Scientist: The target is a transcriptional repressor from unclassified Acidobacteriota: MAPSPSHRVSTGERLNTAETTGKLQQAMATRGIRMTRQRRVILQVMDDAEQHLDVDQILERAQKIDSGVHLVTVYRTIDLLKKQGLIDELDLLHLRGDRHYYETHGPRDHIHVACLRCGKVREFESRLYEQLKEQIARDFHMKVTVSRTEVGGYCAECLQKKGSGE

The starting design is an 82-residue minibinder: SRYDREFRRIKRRYRRLERELRSPGNREELRIHYEAAEREYRAAISAPGLSRREERRIWEDFEDDARFTLDVYQMVADKERQ

Structure prediction before any mutation:
Amino acid sequence: MAPSPSHRVSTGERLNTAETTGKLQQAMATRGIRMTRQRRVILQVMDDAEQHLDVDQILERAQKIDSGVHLVTVYRTIDLLKKQGLIDELDLLHLRGDRHYYETHGPRDHIHVACLRCGKVREFESRLYEQLKEQIARDFHMKVTVSRTEVGGYCAECLQKKGSGE
Amino acid sequence: SRYDREFRRIKRRYRRLERELRSPGNREELRIHYEAAEREYRAAISAPGLSRREERRIWEDFEDDARFTLDVYQMVADKERQ
Repeated sequence: MAPSPSHRVSTGERLNTAETTGKLQQAMATRGIRMTRQRRVILQVMDDAEQHLDVDQILERAQKIDSGVHLVTVYRTIDLLKKQGLIDELDLLHLRGDRHYYETHGPRDHIHVACLRCGKVREFESRLYEQLKEQIARDFHMKVTVSRTEVGGYCAECLQKKGSGE
Repeated sequence: SRYDREFRRIKRRYRRLERELRSPGNREELRIHYEAAEREYRAAISAPGLSRREERRIWEDFEDDARFTLDVYQMVADKERQ
């Protein structure tokens, strides 16, 4: 029997990527923010990413395009994007110590599924999650306006490295 | 300018943090950034005919950038000590 498609794990940054392919660059330009060469490179790296990246990953990829990109430029670009509401900073289950990951700002209703070993983060949507929020609203007599859920574990690739049955 | 005392205080904070950084590359990046920021500030604040409001804006831009940069490289220094 085929797996149910209603609970499929997204295989990438589907919603965020579709909303942000080239979109961070366009959003910054529309807001009239000056677009330096290094800033454009950093935004290209973030727009092209199929997964959430941390600062070191952004810097490494940016330096392959323009070796003049420096760490502070990456942090400043991230800070600017955060202030414009275009990305969110993620501290998912304290993956890899004090590292932070960044995603395009989006709906608060989706679930982040993180691998605790490799740090890969995926988005998951489910009708059951909506039902849970509805139950909470009924049981507590409240309107739910913000919900954030993080689920941590080991992805299939990392499970092969740790061995079955661990 | 009226911000000279605060400017010198910021410069001292940069020098202190530069000494705390262990990586020569991180030290160089901090120095390059500060030198560019100082150059830009001095050019802007030297313009003839600045009002007090314009001087305050130039100072605040410099101070905001410096505070952010110091925060970033403090995080780097902390990571190096791990």

Where do they meet?

Colleague: The binder's helix 3 lies against a target helix carrying L71, V72, Y75, R76 and D79, while its helix 2 reaches the target's loop residue H70. All structures and binding changes here are computed, not measured.

Scientist: Take E29Y+Y73V+V76D. Binder E29, on helix 2, rests against target H70. On helix 3, Y73 contacts target V72, and V76 grazes target L71. Would the predictions prefer this variant to the starting design?

Colleague: No, the starting design is predicted to bind better, so it stays. The variant has no reliable placement on the target. Losing the ring at 73 or putting a charge beside a leucine could hurt, but the effects can't be separated.

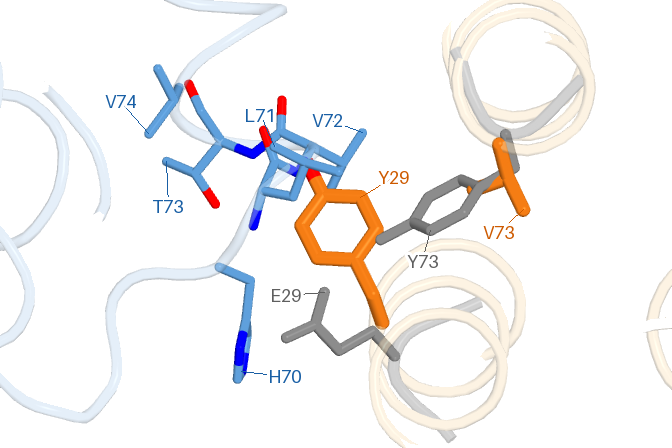
E29Y+Y73V is overlaid on the earlier pose near target H70, L71, V72, T73 and V74, with old side chains gray, new ones orange and target residues blue. Throughout, dashed lines are the polar contacts of just the one model drawn; only those that persist from model to model count as bonds in the text.

Scientist: Binder F68, on helix 3, sits against target Y75, R76 and D79. Does F68W sacrifice predicted binding strength?

Colleague: Yes, predicted strength falls, and F68 stays. The variant's position is uncertain, but the larger indole ring may fit poorly among those side chains.

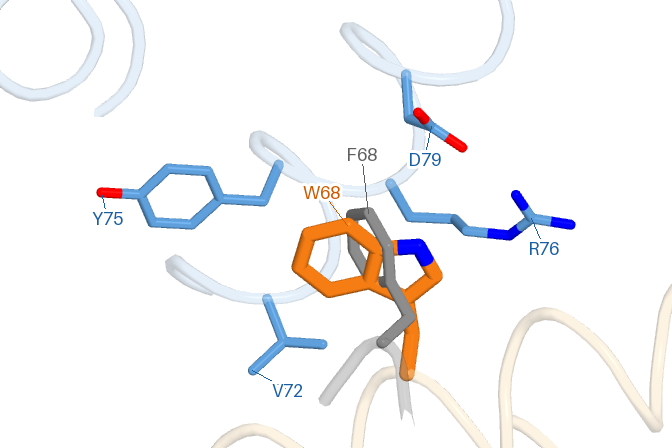
F68W is shown with target V72, Y75, R76 and D79.

Scientist: Binder E28 on helix 2, and D61 and D64 on helix 3, make no consistent target contact. Is E28R+D61E+D64E deleterious to modelled binding?

Colleague: No, it is predicted to be advantageous and becomes the best design so far. Binder E64 forms a salt bridge with target R76, while the other two still make no lasting contact. Glutamate's extra methylene plausibly supplies the reach, though no single substitution can take the credit.

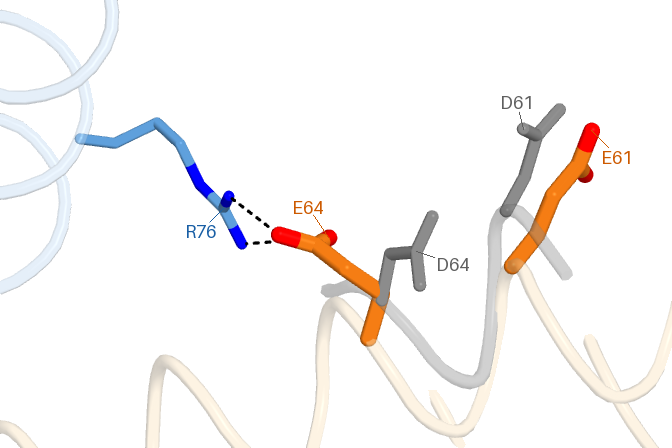
D61E+D64E is shown with target R76.

Scientist: Binder F68 now touches target V72 as well as Y75, R76 and D79. Would F68Y be preferred for engaging the target?

Colleague: No, the best design so far is predicted to bind far better, and the variant finds no convincing pose. Tyrosine adds only a hydroxyl, so this spot seems to tolerate little extra bulk or polarity.

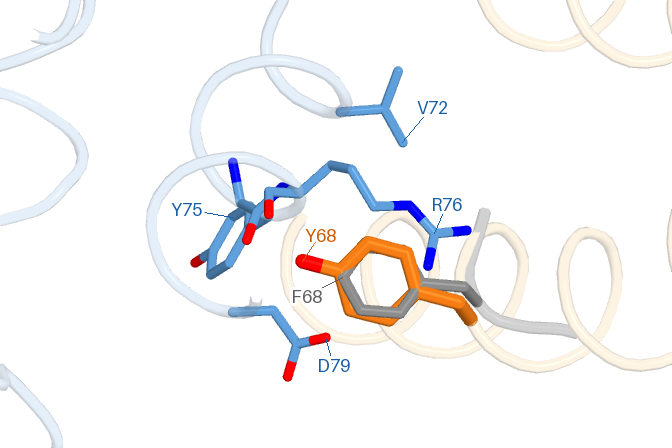
F68Y is overlaid on the earlier pose beside target V72, Y75, R76 and D79.

Scientist: On binder helix 3, D65 and K79 form salt bridges with target R76 and D56 respectively, and F68 sits as before. Does D65W+F68W+K79R sacrifice computed strength?

Colleague: Yes, the computed loss is large, so it is dropped. Its contacts can't be assigned reliably. F68W is already unfavorable alone, and a second tryptophan may add crowding while removing a charge pair.

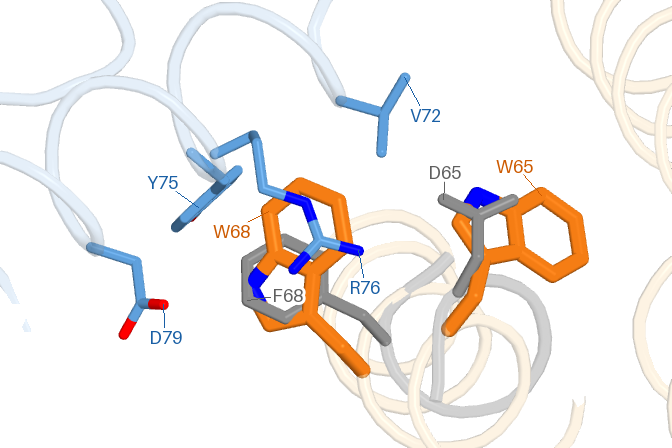
D65W+F68W is overlaid on the earlier pose beside target V72, Y75, R76 and D79.

Scientist: D65N changes that same salt-bridge partner of target R76 to an amide. Is it deleterious?

Colleague: No, predicted binding improves greatly, and it is carried forward. Binder N65 hydrogen-bonds to target R76. Elsewhere, binder E29 gains a hydrogen bond to the backbone of target L71, binder H33 gains one to target H70, and binder Y73 settles against target L71. The benefit may come from this broader reseating more than from the amide itself.

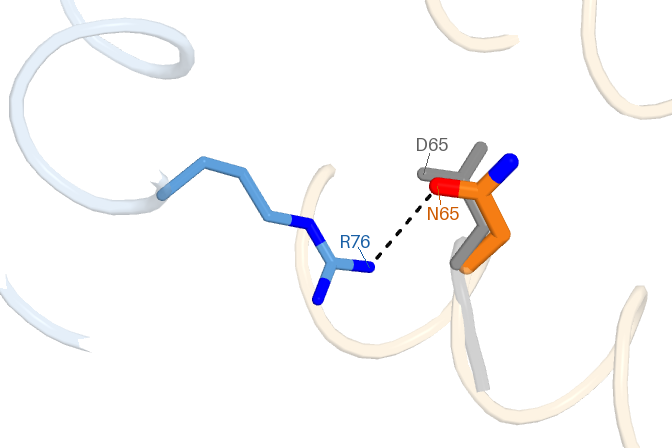
D65N is shown with target R76.

Scientist: Binder N26, on helix 2, has no regular target contact. Would N26K be preferred over the best design so far?

Colleague: Yes, it is expected to bind better and is kept. K26 lies against target L71, probably using the hydrocarbon stretch of its long side chain to cover the leucine.

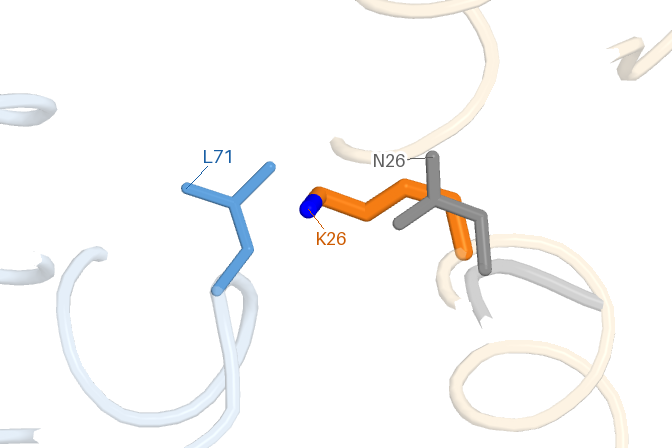
N26K is shown with target L71.

Scientist: Binder P24, also on helix 2, has no stable contact either. Does P24A sacrifice strength?

Colleague: No, predicted strength is about the same, and P24 stays. Alanine generally suits helices, but it gains no target contact here, which may explain the indifference.

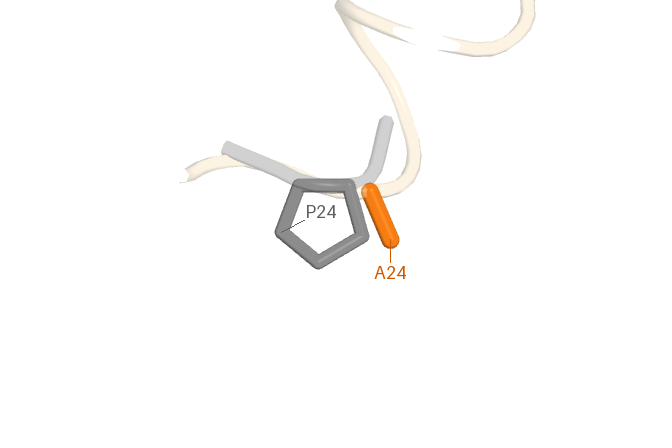
P24A is shown with no target residue close enough to draw.

Scientist: Consider H33Y+E64Q+Y73L. Binder H33, on helix 2, hydrogen-bonds to target H70 and touches target V72. Binder E64 pairs with target R76. Binder Y73 covers target L71 and V72, hydrogen-bonding to the latter's backbone. Is this variant deleterious?

Colleague: Yes, severely so in the prediction, and it is discarded. No dependable pose emerges. Glutamine lacks the charge, leucine lacks the ring and hydroxyl, and tyrosine is bulkier than histidine, so any of them could contribute.

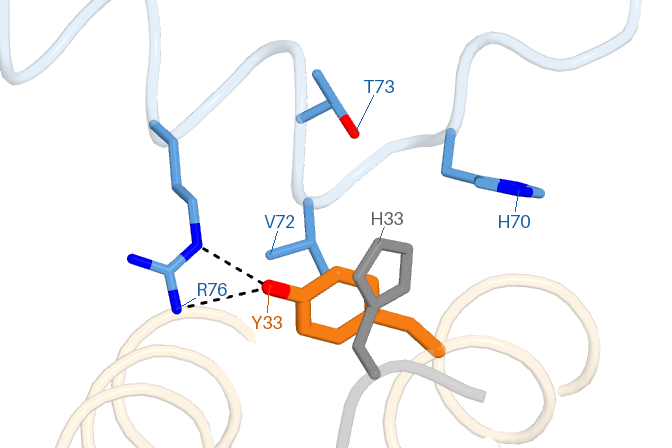
H33Y is shown with target H70, V72, T73 and R76.

Scientist: Binder L21 in a loop and F62 on helix 3 lack persistent target contacts, while N65 hydrogen-bonds to target R76. Would L21I+F62Y+N65D be preferred?

Colleague: No, neither design is predicted to bind better, so the best design so far stands. Binder D65 regains its salt bridge to target R76, and the other two remain unengaged. Given the earlier gain from D65N, this is surprising, and the contacts don't explain it. Asparagine's advantage may depend on the surrounding sequence.

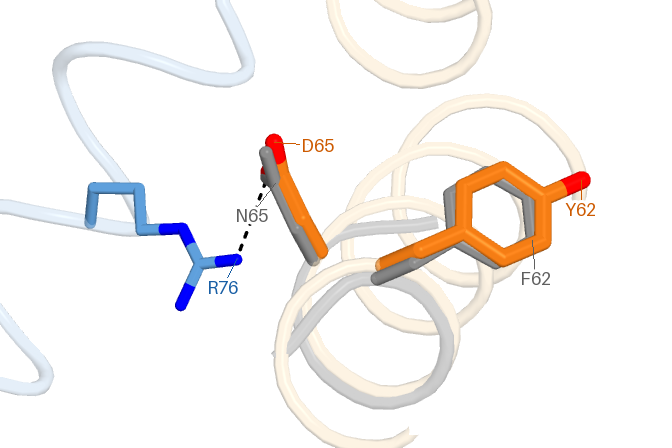
F62Y+N65D is shown with target R76.

Scientist: Binder I45, on helix 2, has no consistent contact. On helix 3, T69 brushes target V72, and K79 now only grazes target D56. Does I45L+T69I+K79R sacrifice strength?

Colleague: No, modelled strength is preserved, though the variant isn't adopted. Binder L45 and I69 behave like their predecessors, while R79 forms a salt bridge with target D56. Such a pair may add little at the interface's edge, where water competes.

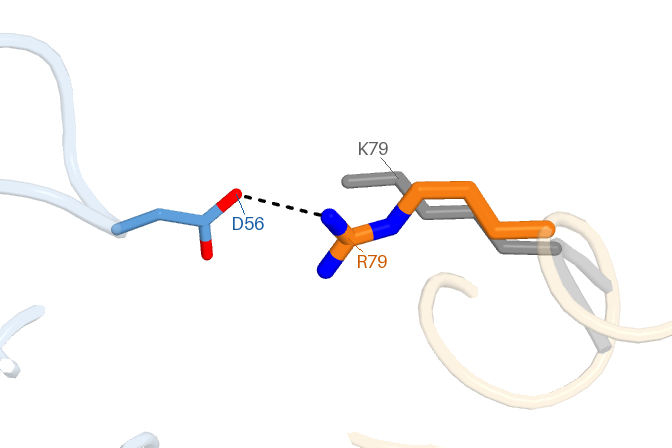
K79R is shown with target D56.

Scientist: Binder E29 contacts target H70 and the backbone of target L71, binder E64 pairs with target R76, and binder V76 skims target L71. Is E29N+E64D+V76L deleterious?

Colleague: Yes, predicted binding is far worse, with no trustworthy pose, so it is set aside. The shorter side chains at 29 and 64 may fail to reach their partners, though the leucine could also matter.

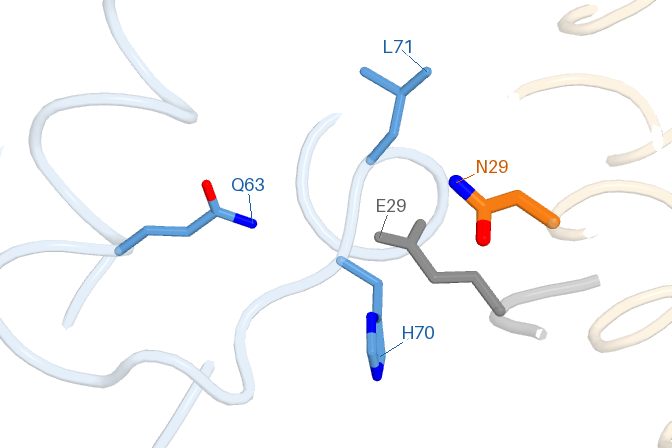
E29N is shown with target Q63, H70 and L71.

Scientist: The binder's own V72, on helix 3, nestles against target L71, V72 and Y75. Binder H33 and E64 still engage target H70 and R76 respectively. Would H33W+E64Y+V72G be preferred?

Colleague: No, the best design so far is computed to bind far better and stays. The variant can't be placed with confidence. Glycine may leave a cavity and loosen the helix, tyrosine cannot form the salt bridge, and tryptophan may crowd the target's loop. Their shares are unknown.

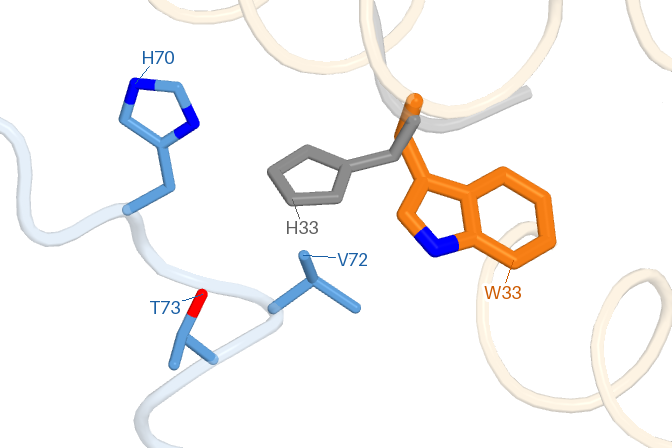
H33W is overlaid on the earlier pose beside target H70, V72 and T73.

Scientist: Binder M75, on helix 3, leans on target Y75. Does M75L sacrifice strength?

Colleague: No, expected strength holds, but without a gain methionine stays. Leucine meets the same ring, suggesting that either hydrophobic side chain serves.

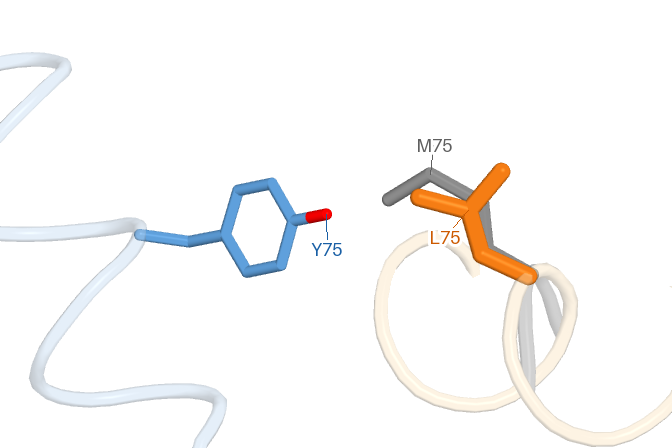
M75L is shown with target Y75.

Scientist: S1G+W59F+M75L combines that substitution opposite target Y75 with changes at binder S1, in a loop, and W59, on helix 3, neither in regular target contact. Is it deleterious?

Colleague: No, it is predicted to be neutral and isn't carried forward. Binder L75 again meets target Y75, while G1 and F59 stay unengaged, probably explaining their lack of effect.

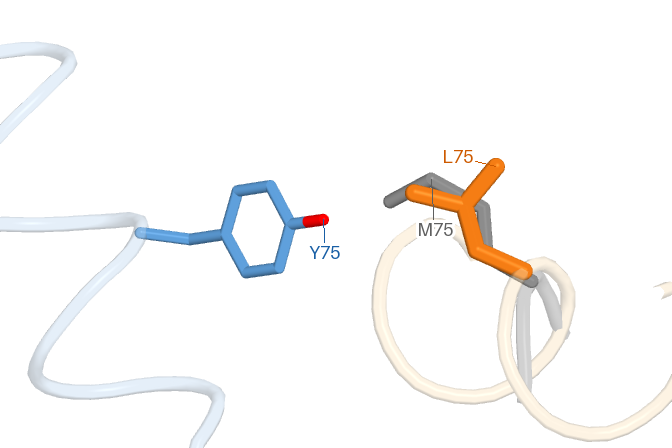
M75L in this combination is shown with target Y75.

Scientist: Which design is best overall?

Colleague: The one carrying N26K+E28R+D61E+D64E+D65N, which has a confidently modelled interface and is predicted to bind far better than the start: SRYDREFRRIKRRYRRLERELRSPGKRRELRIHYEAAEREYRAAISAPGLSRREERRIWEEFEENARFTLDVYQMVADKERQ

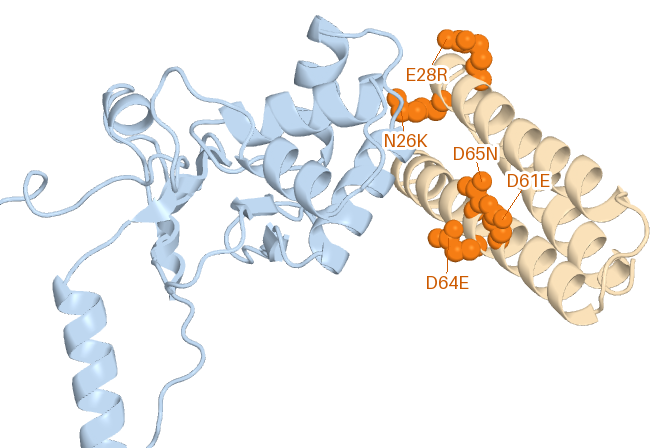
The final complex shows the target in pale blue and the binder in pale orange, with side chains that differ from the start as orange spheres.

Scientist: What does this target want from a binder?

Colleague: The predictions favor a closely fitted hydrophobic face on helix 3, where binder F68, V72, Y73 and M75 cover target L71, V72 and Y75. Phenylalanine is preferred at 68, while 75 accepts methionine or leucine. They also favor polar partners for target R76: glutamate at binder 64 and asparagine at 65, although aspartate does as well there in one combination. On helix 2, they favor K26 against target L71, with E29 and H33 hydrogen-bonding to the target's L71 backbone and H70.

They argue against tryptophan or tyrosine at binder 68. Less certainly, because the substitutions come in groups, they discourage shrinking binder 72 or 73, enlarging 33, or replacing the glutamates at 29 and 64. An added salt bridge does not by itself guarantee better predicted binding.